Substitutions in a minibinder against a bacterial KTSC domain-containing protein

The binder, an 81-residue helical miniprotein, covered a surface of a bacterial KTSC domain-containing protein where aromatic side chains on the strands lay beside a helix, flanked by arginines. All structures and outcomes described here were computed predictions, unverified by measurement.

Target sequence: MIEWTDIGGSERIVAEAYDAEAETIYVRFPNGVEYWYAACPPHVWEAFTAQGQSRGKYIADHLNHKPRGRHGG

Starting binder sequence: SKKLRKRLKKARKAFIKAAKNDPEVKVSEEDEAALVKLAEAEDEDIDGDAMMSALYLGTQSEKVGKKWNEFMDVFGKVLKQ

Each mutant was made from, and compared with, the best design so far, termed the incumbent. All substitutions were in the binder.

The first mutant combined Leu55→Ile and Thr59→Glu in helix 3. Leu55 had rested on target Phe29 and Tyr35, while Thr59 touched target Phe29 and Val33 and hydrogen-bonded to Asn31. Predicted affinity came out far behind the incumbent's. No reliable pose emerged, perhaps because a charge or a β-branched isoleucine fitted this hydrophobic patch poorly.

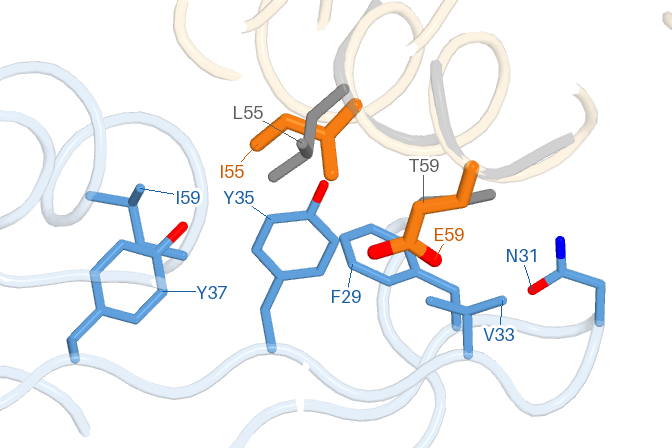
Leu55→Ile and Thr59→Glu overlaid on the earlier pose near target Phe29 and Tyr35, with old side chains gray, new ones orange and target residues blue. Each close-up shows one of several predicted models, with close polar atoms joined by dashes; only those that persist from model to model count as bonds in the text.

Asp31→Gly was paired with Thr59→Glu; Asp31, in helix 2, had formed a salt bridge with target Arg12. The model expected diminished binding. Placement was again uncertain, casting suspicion on the shared glutamate without isolating it.

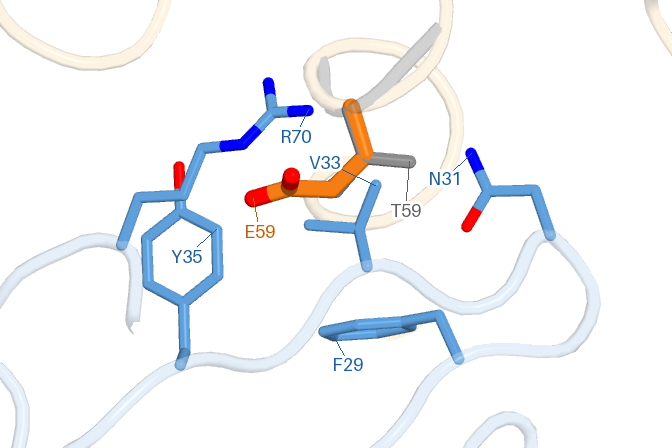
Thr59→Glu overlaid on the earlier pose near target Phe29, Asn31 and Val33.

Leu55→Ile came with Tyr56→Thr, replacing a helix 3 ring that lay against target Arg12, Phe29, Pro30 and Asn31. Introducing them greatly decreased predicted affinity. No dependable complex resulted; threonine was probably too small to cover the same surface.

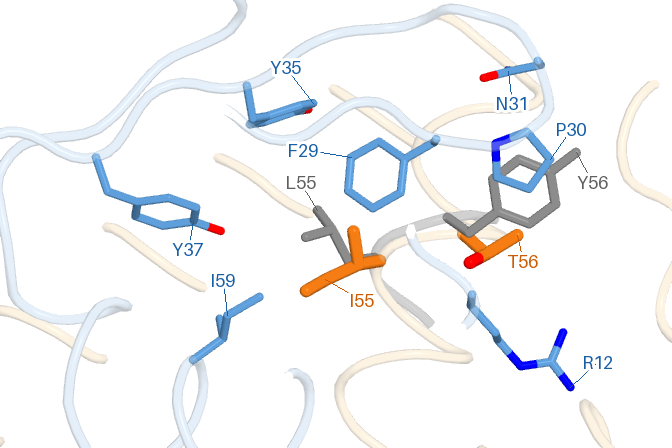
Leu55→Ile and Tyr56→Thr beside target Arg12, Phe29 and Tyr35.

Ser28→Trp, at a loop residue that grazed target Arg12, accompanied Tyr56→Leu. Applied to the incumbent, they strongly disfavored modelled binding. The pose was unresolved, and either the lost ring or the added bulk could have been responsible.

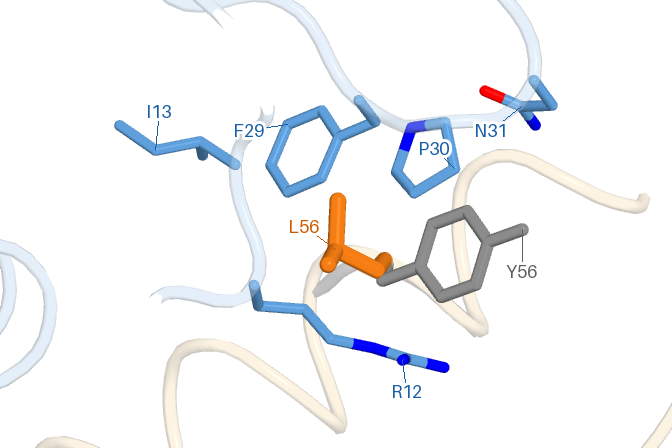
Tyr56→Leu overlaid on the earlier pose near target Arg12, Phe29 and Pro30.

Thr59→Trp was combined with Met72→Gln, where the helix 4 methionine had touched target Asn64. With both in place, the binder was predicted to underperform the incumbent by far. It could not be placed confidently, possibly because tryptophan overfilled the threonine's site.

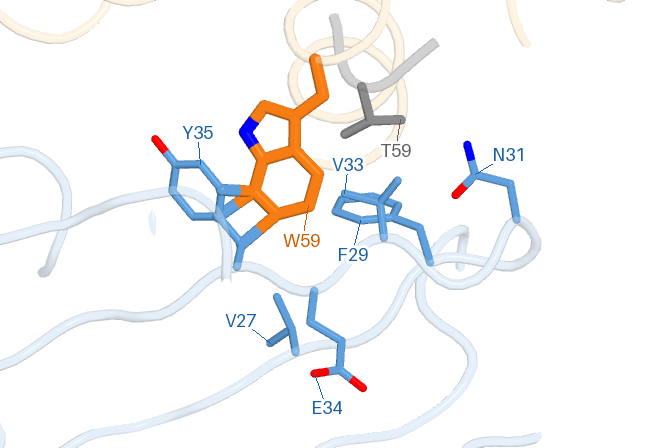
Thr59→Trp beside target Phe29, Val33 and Tyr35.

Next came Glu40→Asn in helix 2 and Asn69→Asp in helix 4. Glu40 had made no persistent contact, and Asn69 only brushed target Tyr35 and Arg68. The calculation suggested far better binding, and this mutant became the incumbent. Asp69 formed salt bridges with target Arg68 and Arg70 and a backbone hydrogen bond with Arg68. Binder Leu55 and Gly65 gained backbone hydrogen bonds to target Tyr35 and Arg70, respectively. Since Asn40 still lacked a steady partner, charge pairing by Asp69 was the likelier cause, although neither substitution was tested alone.

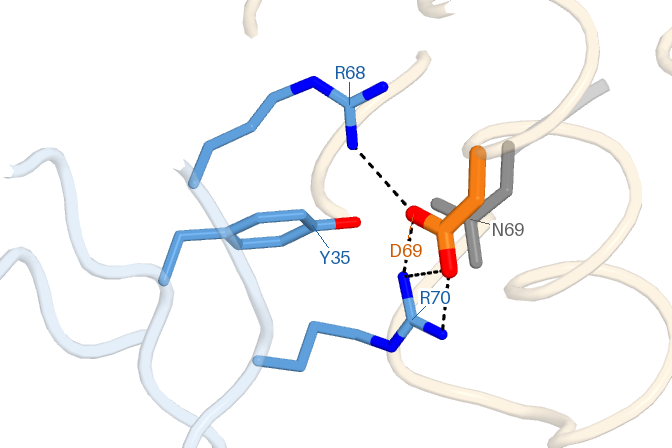
Asn69→Asp beside target Tyr35, Arg68 and Arg70.

Met51→Thr and Met52→Asn altered helix 3, where Met51 had covered target Gly56, Ile59 and Ala60, and Met52 had met target Arg12, Phe29 and Arg55. Computed affinity fell far behind the incumbent's. Thr51 retained only target Gly56, and Asn52 hydrogen-bonded to that glycine's backbone but left target Phe29. Short polar groups apparently could not replace the methionines' hydrophobic packing.

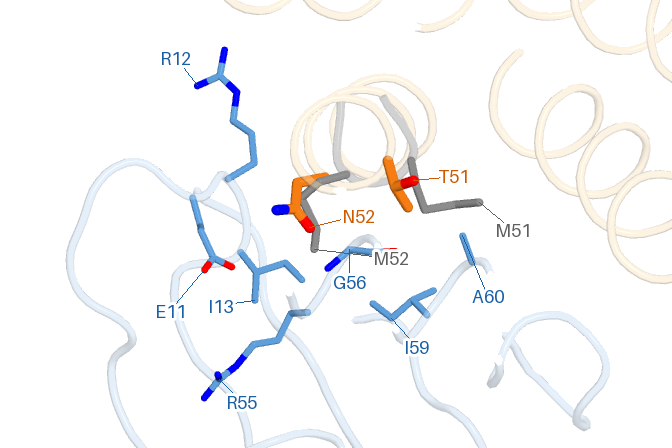
Met51→Thr and Met52→Asn beside target Arg12, Gly56 and Ala60.

Leu79→Thr and Lys80→Ser changed residues near the end of helix 4 that had no lasting target contact. The model expected improved binding, and both were carried forward into a new incumbent. Each new residue only skimmed target His65, so the contacts did not explain the gain.

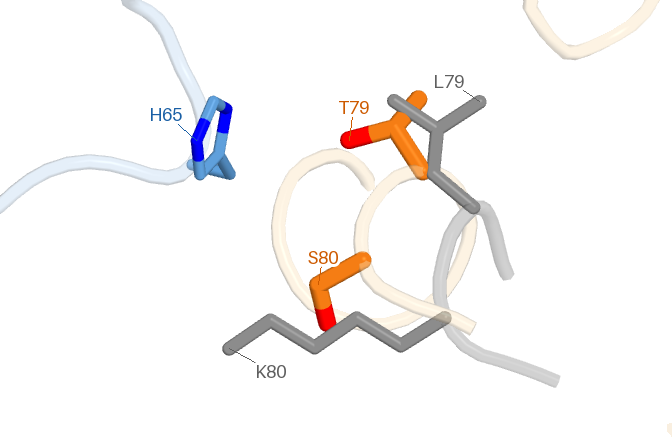
Leu79→Thr and Lys80→Ser beside target His65.

Met72→Asp and Gly76→Thr also lay in helix 4. Met72 had leaned on target Asn64 and Arg68, and Gly76 had grazed target Asn64 and His65. Introducing the pair sharply decreased predicted affinity. Asp72 formed a salt bridge and Thr76 a hydrogen bond with target Arg68, but binder Met51 lost packing and binder Asp45 lost its salt bridge to target Lys57. The new polar contacts seemingly did not repay those losses.

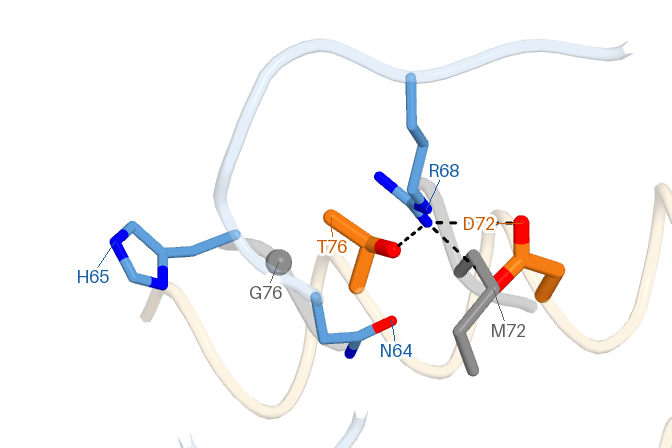
Met72→Asp and Gly76→Thr beside target Asn64, His65 and Arg68.

Gly48→Asp was joined to Leu55→Ala in helix 3. Gly48 had lightly touched target Ser54, Gly56 and Lys57, while Leu55 sat against target Phe29, Tyr35 and Ile59. The changes heavily disfavored modelled binding. Asp48 hydrogen-bonded to target Ser54, but Ala55 reached only target Phe29, probably leaving the hydrophobic site underfilled.

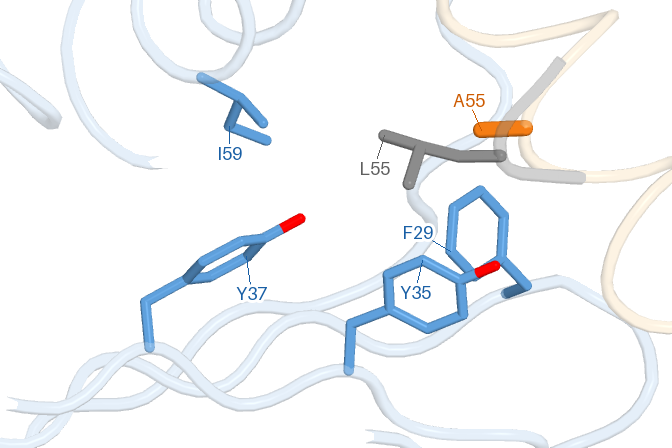
Leu55→Ala beside target Phe29, Tyr35 and Ile59.

Met51→Trp and Leu55→Ile replaced two residues that shared contact with target Ile59. This mutant was predicted to underperform the incumbent by a wide margin. Trp51 lost that contact, and Ile55 kept leucine's packing partners but not the backbone hydrogen bond to target Tyr35. Binder Asp45 and Asp69 also lost salt bridges, suggesting that the altered shapes had shifted the binder.

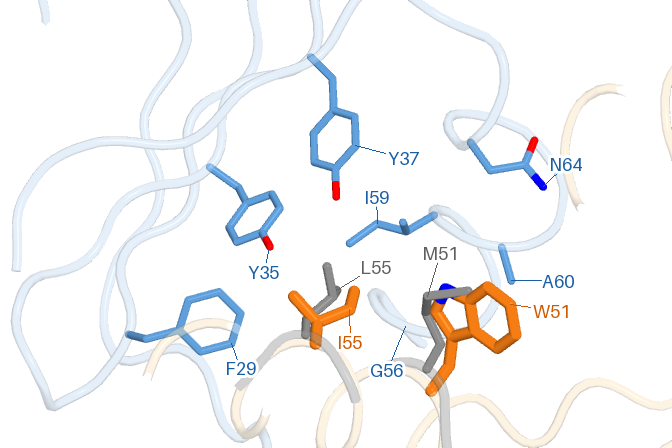
Met51→Trp and Leu55→Ile beside target Phe29, Tyr35, Ile59 and Ala60.

Leu55→Phe, over the target's aromatic patch, came with Gly76→Ser, beside target Asn64 and His65. The calculation suggested much poorer binding. Ser76 settled against both neighbors, while Phe55, like isoleucine, preserved the packing partners without the backbone hydrogen bond. Hydrophobicity alone therefore seemed insufficient at position 55.

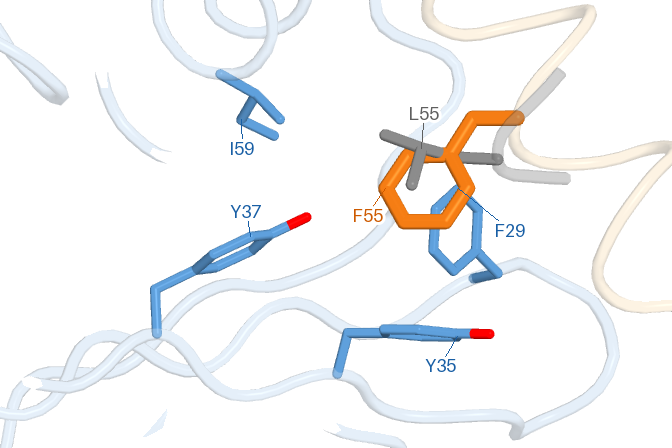
Leu55→Phe beside target Phe29, Tyr35 and Ile59.

Met52→Ile was paired with Thr59→Tyr. In this incumbent, Met52 spanned target Arg12, Ile13, Phe29, Arg55 and Gly56, and Thr59 contacted target Phe29, Asn31, Val33 and Tyr35. Predicted affinity came out far behind. No trustworthy pose was found; isoleucine may have lacked reach, or tyrosine room.

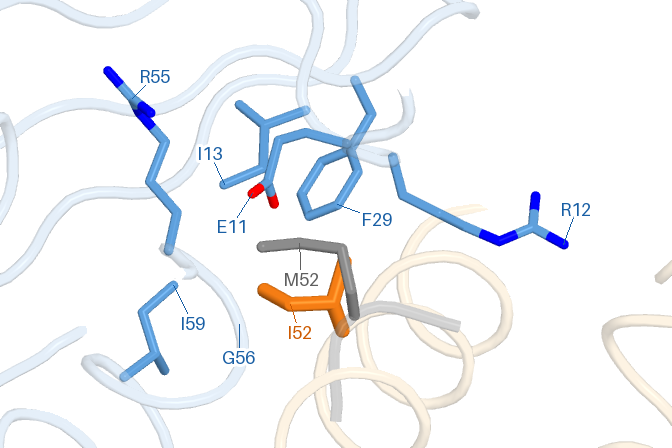
Met52→Ile beside target Arg12, Ile13 and Phe29.

Met52→Ile was then combined with Asp69→Trp, replacing the aspartate that bridged target Arg68 and Arg70. The model expected greatly diminished binding. Ile52 lost target Phe29 and Arg55, while Trp69 lay against target Tyr35, Tyr37 and Arg68. This added packing apparently could not offset the missing salt bridges and shorter reach.

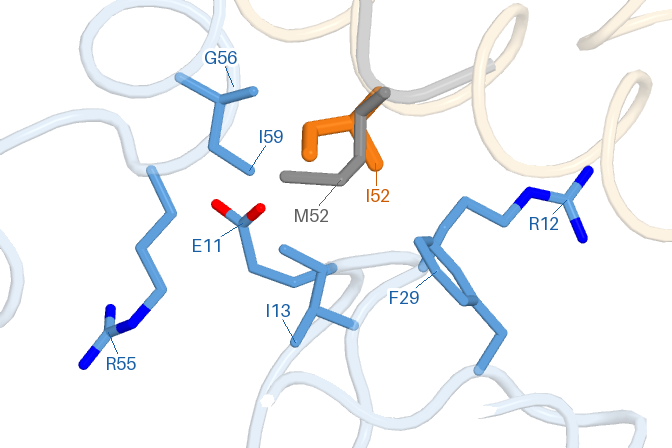
Met52→Ile beside target Arg12, Phe29 and Arg55.

Met52→Arg, facing target Phe29, accompanied Gly58→Trp, at a helix 3 glycine that brushed target Tyr35 and Arg70. Introducing them steeply decreased predicted affinity. The binder had no well-defined placement, plausibly through repulsion from target Arg12 and Arg55 or crowding by tryptophan.

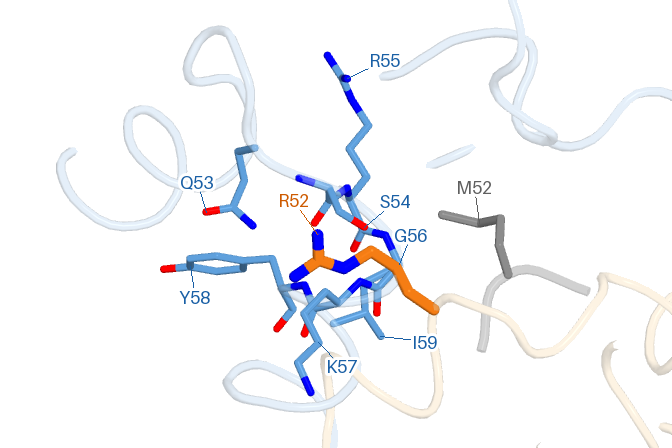
Met52→Arg overlaid on the earlier pose near target Arg55, Gly56 and Lys57.

Met52→Arg and Tyr56→Phe changed two residues that had rested on target Arg12 and Phe29. Together they strongly disfavored modelled binding. The pose remained uncertain; arginine was the likelier cause, since phenylalanine kept the ring, but the effects were not separated.

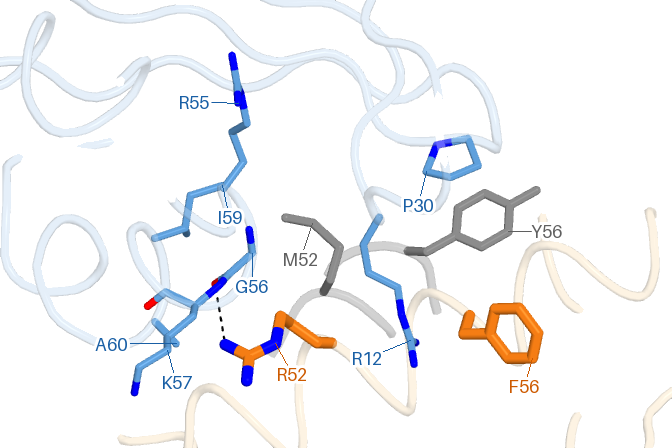
Met52→Arg and Tyr56→Phe beside target Arg12, Pro30 and Arg55.

Glu30→Gln and Asp69→Val replaced acids that had paired with target Arg12 and with target Arg68 and Arg70, respectively. The mutant was predicted to fall far short of the incumbent. Both new residues made only glancing contacts, and binder Gly65 lost its hydrogen bond to target Arg70, consistent with a need for negative charge opposite these arginines.

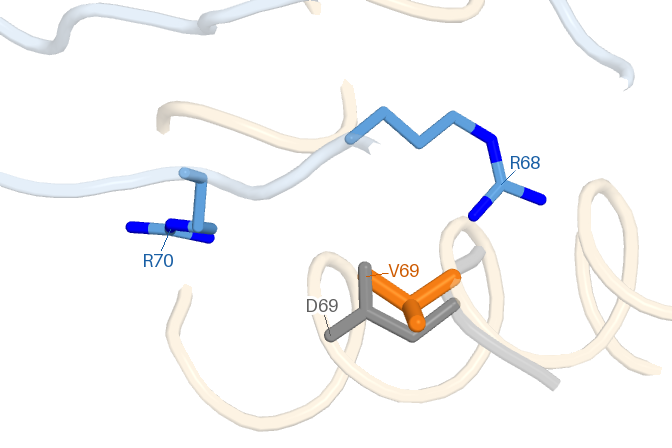
Asp69→Val beside target Arg68 and Arg70.

Gly48→Ala, where glycine had skimmed the target helix, was combined with Thr59→Met, where threonine had hydrogen-bonded to target Asn31. The calculation suggested far poorer binding. No reliable complex emerged, perhaps reflecting the lost hydroxyl or limited room at either site.

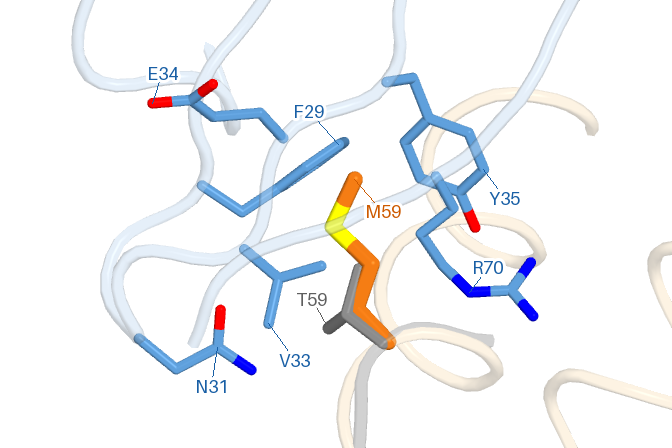
Thr59→Met overlaid on the earlier pose near target Phe29, Asn31 and Val33.

The best design overall carried Glu40→Asn, Asn69→Asp, Leu79→Thr and Lys80→Ser. Its interface was confidently modelled, and its predicted binding was far better than the starting design's.

Final binder sequence: SKKLRKRLKKARKAFIKAAKNDPEVKVSEEDEAALVKLANAEDEDIDGDAMMSALYLGTQSEKVGKKWDEFMDVFGKVTSQ

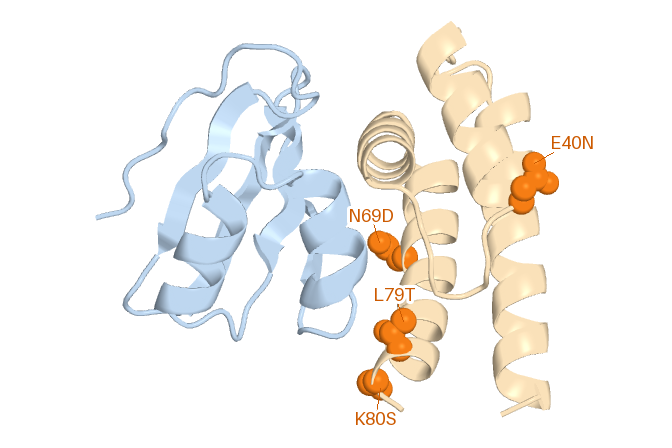
The final complex, with the target pale blue, the binder pale orange and the substituted side chains as orange spheres.

Although paired substitutions left individual contributions uncertain, the predictions favored a closely fitted hydrophobic center flanked by acids. On binder helix 3, this meant flexible methionines at 51 and 52, leucine at 55, tyrosine at 56 and a small, hydrogen-bonding threonine at 59, together covering target Phe29, Tyr35 and the adjacent helix. Around them, binder Glu30 and Asp31 paired with target Arg12, binder Asp45 with target Lys57, binder Asp73 with target Arg68, and binder Asp69 with both target Arg68 and Arg70. The model also preferred methionine at binder position 72 and small polar residues at 79 and 80. It disfavored designs that charged, shortened or enlarged the central side chains, replaced the binder's glycines at 48, 58 or 76, or removed the acids facing the target's arginines.